A phenylalanine on a surface loop marks one side of this site on 2-amino-4-hydroxy-6-hydroxymethyldihydropteridine diphosphokinase, a folate-pathway enzyme, here from Gammaproteobacteria. Histidines and charged residues line much of the rest.

Target sequence: MAIIFISIGSNQDAARQIRYGVQRLDEMFSHLKLSKVYESEAVGFEGDNFLNLVARAETQMTIAQVEQIFKSIEKEAGRRRDVPKFSDRALDIDLLLYDDVICEQPIHLPRGEILHHAFVLQPLAEIEPQGKHPVVKKTYQELWQAFDKKEQQKLWAIEFDWQR

Starting minibinder, 84 residues: SRPDLSTYTVAQLKAYLNQLARELIAKSAGGPNTGPARAIRAEVRVELDKVEARAEVLEREGVYSDSTMRRLFRAIASMRRHVQ

The predicted pose of the binder on its target:
């Protein structure tokens, strides 16, 4: 049984896409635990703001099997809603951590977003404050407390209605 | 005056894109066909080539997810449309 952390995000019909992604993750993984949902400002001349959260779950699947499930859910989400002609998909689901694994195959873990992006680190530190990053060996709470937000997009927690 | 991007993270590239967007808006306030507006568009086109080159290096390193890199390339493409 492995403990995994998952980044979930969308900027296209975002609330509906987030609900769908979380429902599918809850069906496929054990003991799903969610952070608050965070909103962040779009970059440059992109249109809609992003919604992001981090989930913790348990699984007996391998990293490769988990990645296949995430890709399947992303593909399902694309079929359920039209996307803007220049957007590739409506829902992003990314593996951040798989236990304390450090690897480059089949994907790079731990993900660089953990150390460099508030929209991953803040919700991760919220749900797993005493967990330690496998490389830098500091807790996510310590990493968040030291995080320089100066060059980050504005980010704020929102009230989110999981039943709609 | 323009920074060297060779060590920028994805977050720093996003911040730089936002700075360029603000400069475009400010220098185009007198209209899209004024001298300042044309000059800033030309300058931003050069900077976007540098941003994209750095982003391609980060993508090859694989440290960030495909989602993170895709969002960055979409932001670059959106900016290019504004400076055509």
């Amino acid at each position: 049984m492995a403990i995994i952390f998952i980044s979930i995000g969308s900027n296209q019909d975002a609330a509906r896409q987030i609900r769908y992604g979380v429902q599918r993750l809850d069906e496929m993984f054990s003991h799903l635990k969610l952070s608050k949902v965070y909103e962040s400002e779009a970059v440059g001349f992109e249109g809609d703001n992003f919604l992001n959260l981090v989930a913790r779950a348990e699984t007996q699947m391998t990293i490769a099997q988990v990645e296949q499930i995430f890709k399947s859910i992303e593909k399902e989400a694309g079929r359920r809603r039209d996307v803007p002609k220049f957007s590739d998909r409506a829902l992003d689901i990314d593996l951040l951590l798989y236990d304390d694994v450090i690897c480059e195959q089949p994907i790079h873990l731990p993900r660089g977003e953990i150390l460099h992006h508030a929209f991953v680190l803040q919700p991760l530190a919220e749900i797993e404050p005493q967990g330690k990053h496998p490389v830098v060996k500091k807790t996510y709470q310590e990493l968040w407390q030291a995080f320089d937000k100066k060059e980050q997009q504005k980010l704020w927690a929102i009230e989110f209605d999981w039943q709609r | 005056s323009r920074p060297d991007l060779s060590t920028y993270t994805v977050a720093q590239l996003k911040a730089y894109l936002n700075q360029l967007a603000r400069e475009l808006i400010a220098k185009s306030a007198g209209g899209p066909n004024t001298g300042p507006a044309r000059a800033i568009r030309a300058e931003v086109r050069v900077e976007l080539d540098k941003v994209e080159a750095r982003a391609e290096v980060l993508e090859r390193e694989g440290v960030y997810s495909d989602s993170t890199m895709r969002r960055l390339f979409r932001a670059i493409a959106s900016m290019r449309r504004h400076v055509q």

All structures and outcomes here come from comparing computed models, and none is measured. Every change is in the binder, and each candidate is compared with the baseline, the best design so far.

## Candidate 1

Leu24Phe + Tyr64Asn alters a first-helix leucine resting on target Phe45 and a loop tyrosine that lies against target Gly112, Glu113, His116 and His117, hydrogen bonding to His116. I read the pair as a large loss for predicted binding, and the baseline stays.

Phe24 still meets Phe45, but Asn64 only grazes the target, and the neighbouring backbone hydrogen bonds to target Arg111 and Gly112 disappear. Losing the ring probably unseats the loop, though the two changes are not separated.

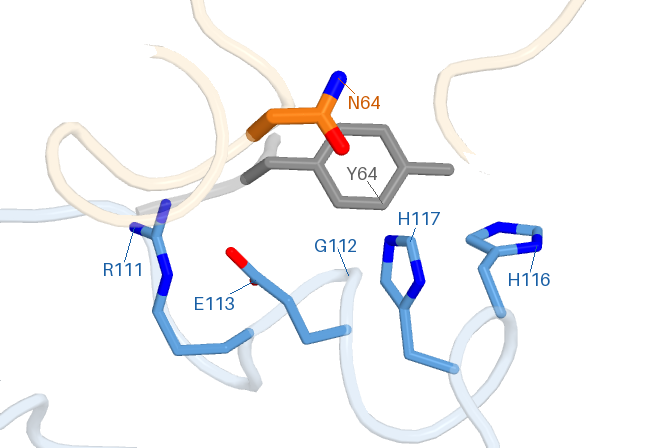
Tyr64Asn, with the old side chain gray, the new one orange, and target Arg111, Gly112, Glu113, His116 and His117 blue. These views use one predicted model apiece and draw its polar contacts as dashes; the description keeps to bonds found in a majority of the models.

## Candidate 2

Thr68Ile + Arg81Val falls in the third helix, where Thr68 hydrogen bonds to target Glu113 and Arg81 has no lasting target contact. Following these changes, the complex shows improved predicted binding, and both enter the baseline.

Ile68 lies against target Glu113 and Phe119, binder Ser65 gains a hydrogen bond to target Arg111, and Val81 remains unengaged. Nonpolar contact with Phe119 is a plausible reason, but neither change can be credited alone.

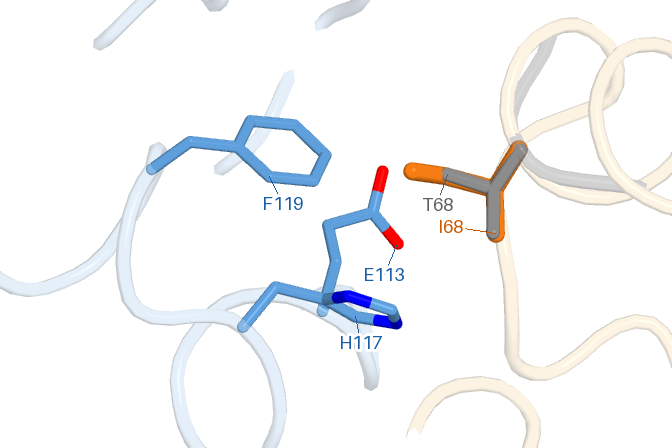
Thr68Ile beside target Glu113, His117 and Phe119.

## Candidate 3

Ser78Tyr replaces a third-helix serine that hydrogen bonds to the backbone of target Phe45. The change leaves modelled binding about as it is, and is not kept.

Tyr78 rests against target Phe45 and Glu46, so added packing may simply offset the lost bond.

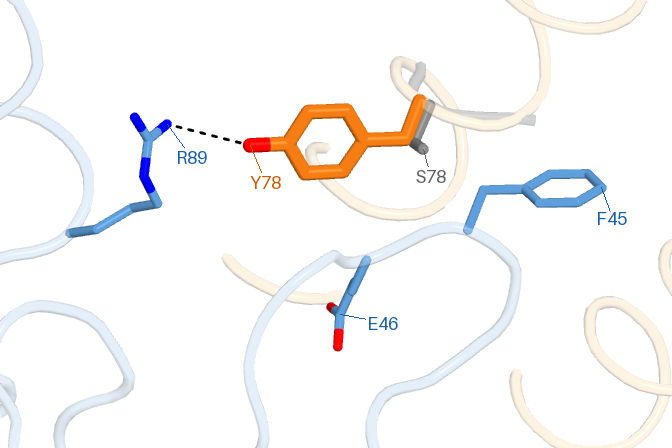
Ser78Tyr with target Phe45, Glu46 and Arg89.

## Candidate 4

Ser67Tyr sits early in the third helix, where the serine touches target Asp92 and hydrogen bonds to Asp94. As I see it, this is a large loss for predicted binding, so Ser67 stays.

Tyr67 reaches target Phe50 and Phe119 and bonds to Asn52, but gives up Asp94. Binder Ala15, Leu17 and Tyr64 also lose interactions, suggesting that the bulky ring shifts the whole binder.

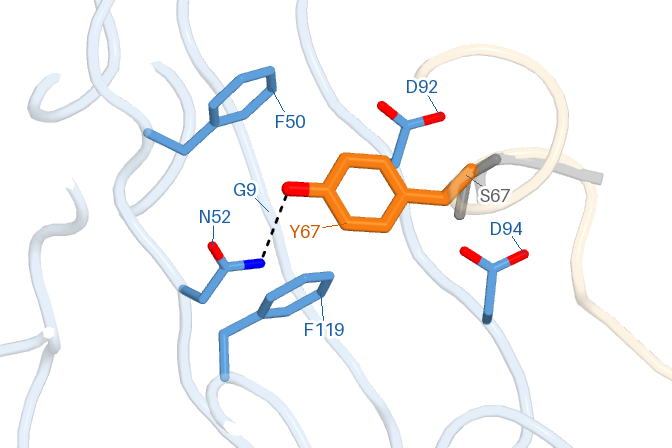
Ser67Tyr among target Phe50, Asn52, Asp92, Asp94 and Phe119.

## Candidate 5

Tyr64Phe removes the hydroxyl from the loop tyrosine, which hydrogen bonds to target His116. Afterwards, the complex shows essentially unchanged computed binding, and the baseline keeps tyrosine.

Phe64 covers target Gly112, Glu113, His116 and His117 without that bond. Set beside the asparagine variant, this suggests that the ring matters more than its hydroxyl.

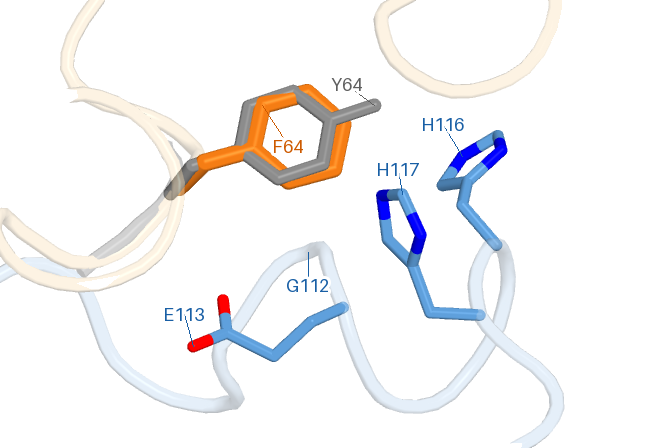
Tyr64Phe against target Gly112, Glu113, His116 and His117.

## Candidate 6

Thr9His alters a loop residue just before the first helix that leans on target His116. The change is predicted to strengthen binding and joins the baseline.

His9 touches the same residue, and no other contact shifts. The contacts do not explain the gain.

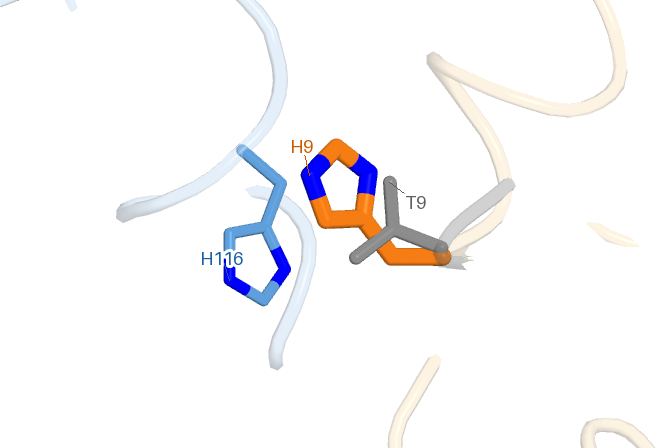
Thr9His next to target His116.

## Candidate 7

Ala11Leu enlarges a first-helix residue that only brushes target His116, His117, Glu151 and Gln152. I take this as a loss for predicted binding, and Ala11 remains.

Leu11 settles against Gln152, while binder Ala15, Leu17 and Ala21 lose their contacts with target Glu151, Val43 and Gly44, respectively. The larger side chain probably props the helix away from the surface.

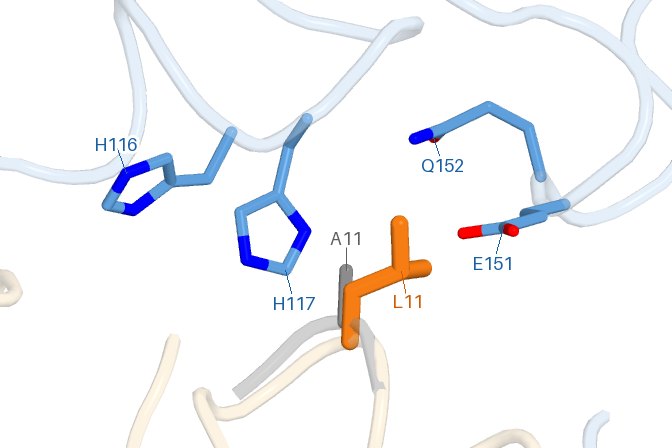
Ala11Leu near target His116, His117, Glu151 and Gln152.

## Candidate 8

Lys14Glu reverses a charge on the first helix, where the lysine lies along target Val43 and hydrogen bonds to Gln153. Following the change, the complex shows improved modelled binding, and Glu14 is carried forward.

Glu14 keeps the Val43 contact and bonds to target His117 instead, while binder Ala11 now rests on target His116. A carboxylate can accept a hydrogen bond from histidine, which may suit this patch better than a positive amine does.

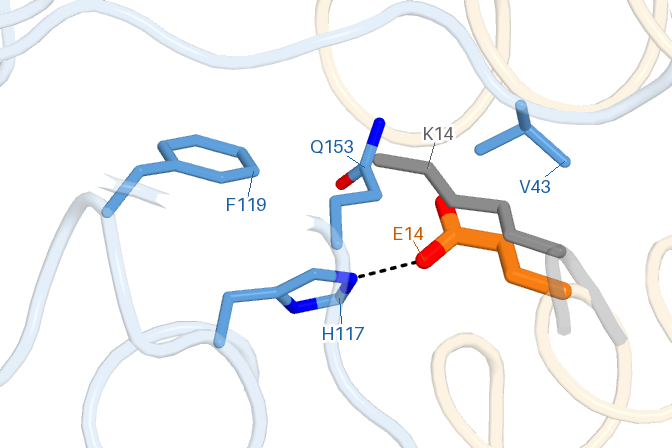
Lys14Glu with target Val43, His117, Phe119 and Gln153.

## Candidate 9

Val63Thr adds polarity to a loop residue that touches target His108 and shares a backbone hydrogen bond with Gly112. The change leaves predicted binding much as it is, and the baseline stands.

Thr63 keeps the backbone bond but releases His108, which bonds instead to the backbone of binder Glu61 and Gly62. These shifts may roughly cancel.

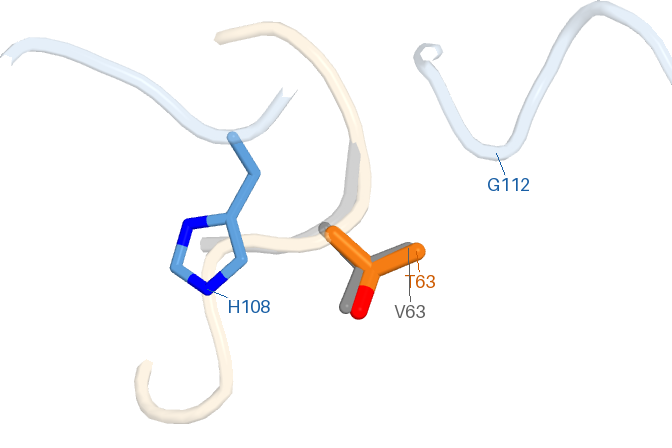
Val63Thr beside target His108 and Gly112.

## Candidate 10

Val10Leu lengthens a side chain at the start of the first helix, in contact with target His117. To my eye it is a non-event for computed binding, and valine stays.

Leu10 meets the same histidine, so the extra carbon apparently finds nothing more to cover.

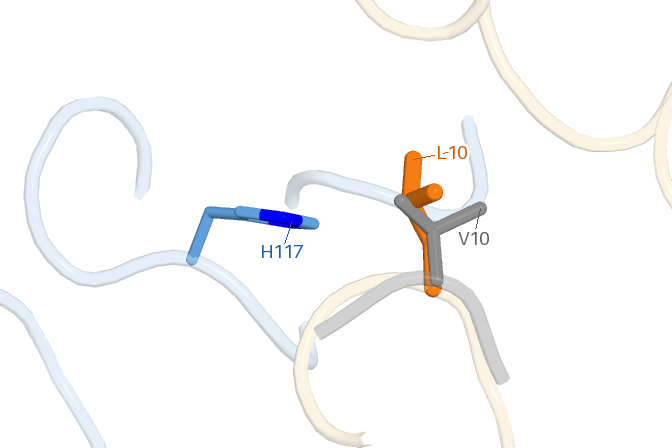
Val10Leu against target His117.

## Candidate 11

His9Gln returns to the loop position resting on target His116. With this change, the complex shows about the same predicted binding, and His9 is retained.

Gln9 hardly reaches His116, while binder Arg71 gains a salt bridge to target Asp92. Since glutamine does about as well, histidine's advantage over threonine cannot safely be assigned to ring packing.

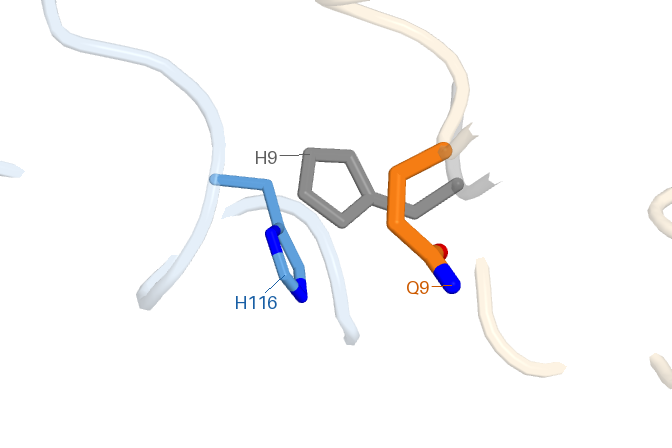
His9Gln next to target His116.

## Candidate 12

Val10His puts a polar ring where the first-helix valine touches target His117. The change is expected to leave binding roughly as is, and is not adopted.

His10 hydrogen bonds to His117, while binder Glu14 loses its own bond to that residue. One partner seems merely to replace another.

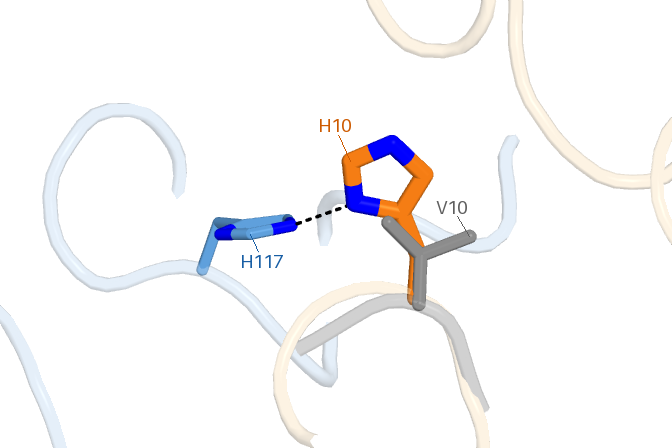
Val10His facing target His117.

## Candidate 13

Ala15His enlarges a first-helix residue that skims target Glu151. I see no real effect on predicted binding, and the baseline holds.

His15 makes fuller contact with Glu151, while binder Val63 parts from target His108. There seems to be room for a larger residue here, with little net reward.

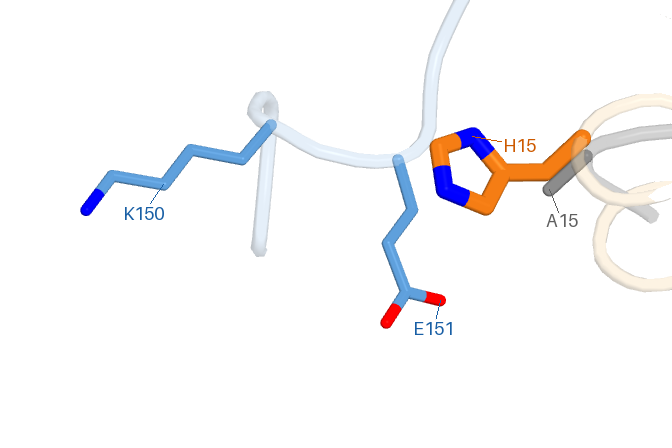
Ala15His near target Lys150 and Glu151.

## Candidate 14

Val63Tyr replaces the loop valine that contacts target His108 and pairs with the backbone of Gly112. Following the change, modelled binding is about level, so Val63 remains.

Tyr63 lies against Gly112 instead of His108 and preserves the backbone bond. As with threonine, the main chain appears to matter more than the side chain.

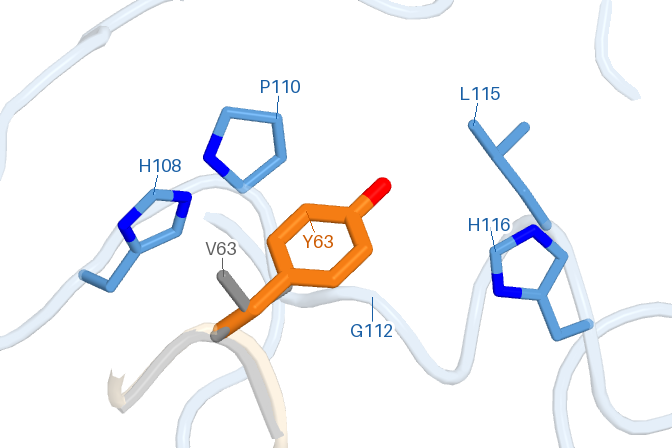
Val63Tyr among target His108, Pro110, Gly112, Leu115 and His116.

## Candidate 15

Ile25Met swaps a branched first-helix side chain on target Phe45 for a flexible one. The change leaves predicted binding about where it is, and isoleucine stays.

Met25 also contacts Phe45, suggesting that either nonpolar side chain covers the ring adequately.

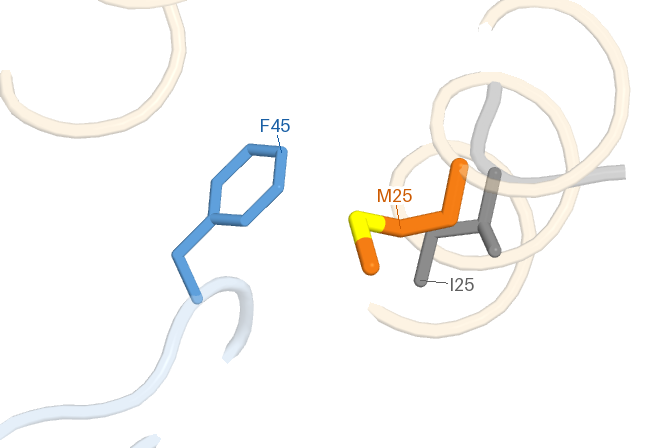
Ile25Met against target Phe45.

## What the predictions favor

The best design overall is candidate 8, which carries Thr9His + Lys14Glu + Thr68Ile + Arg81Val. Its predicted binding is far better than that of the start, and its interface is modelled with confidence.

Final sequence: SRPDLSTYHVAQLEAYLNQLARELIAKSAGGPNTGPARAIRAEVRVELDKVEARAEVLEREGVYSDSIMRRLFRAIASMRVHVQ

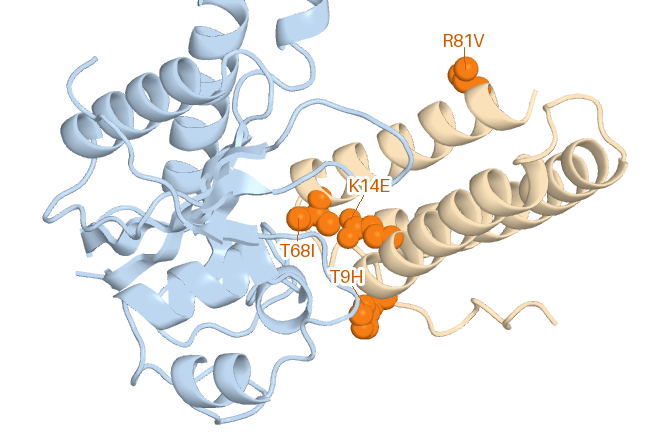
The final complex, with the target pale blue, the binder pale orange, and side chains that differ from the start as orange spheres.

The predictions favor a largely nonpolar surface around target Phe45 and Val43, supplied by binder Leu17, Ala21, Leu24, Ile25, Ala75, Met79 and His82, although most of these are never varied. Near target His116 and His117, they favor histidine or glutamine at binder position 9, a small residue at 11 and glutamate over lysine at 14.

The binder loop does best with an aromatic ring at 64 and its backbone bonds to target Arg111 and Gly112 intact. Just beyond it, the models favor a small polar serine at 67, facing target Asp92 and Asp94, and isoleucine at 68, reaching target Phe119, though that change is tested only alongside Val81.

Binder positions 10, 15, 25, 63 and 78 tolerate the substitutions tried without clear gain. The changes to avoid are added bulk at 11 or 67, where new local contacts come with losses elsewhere, and probably removal of the ring at 64.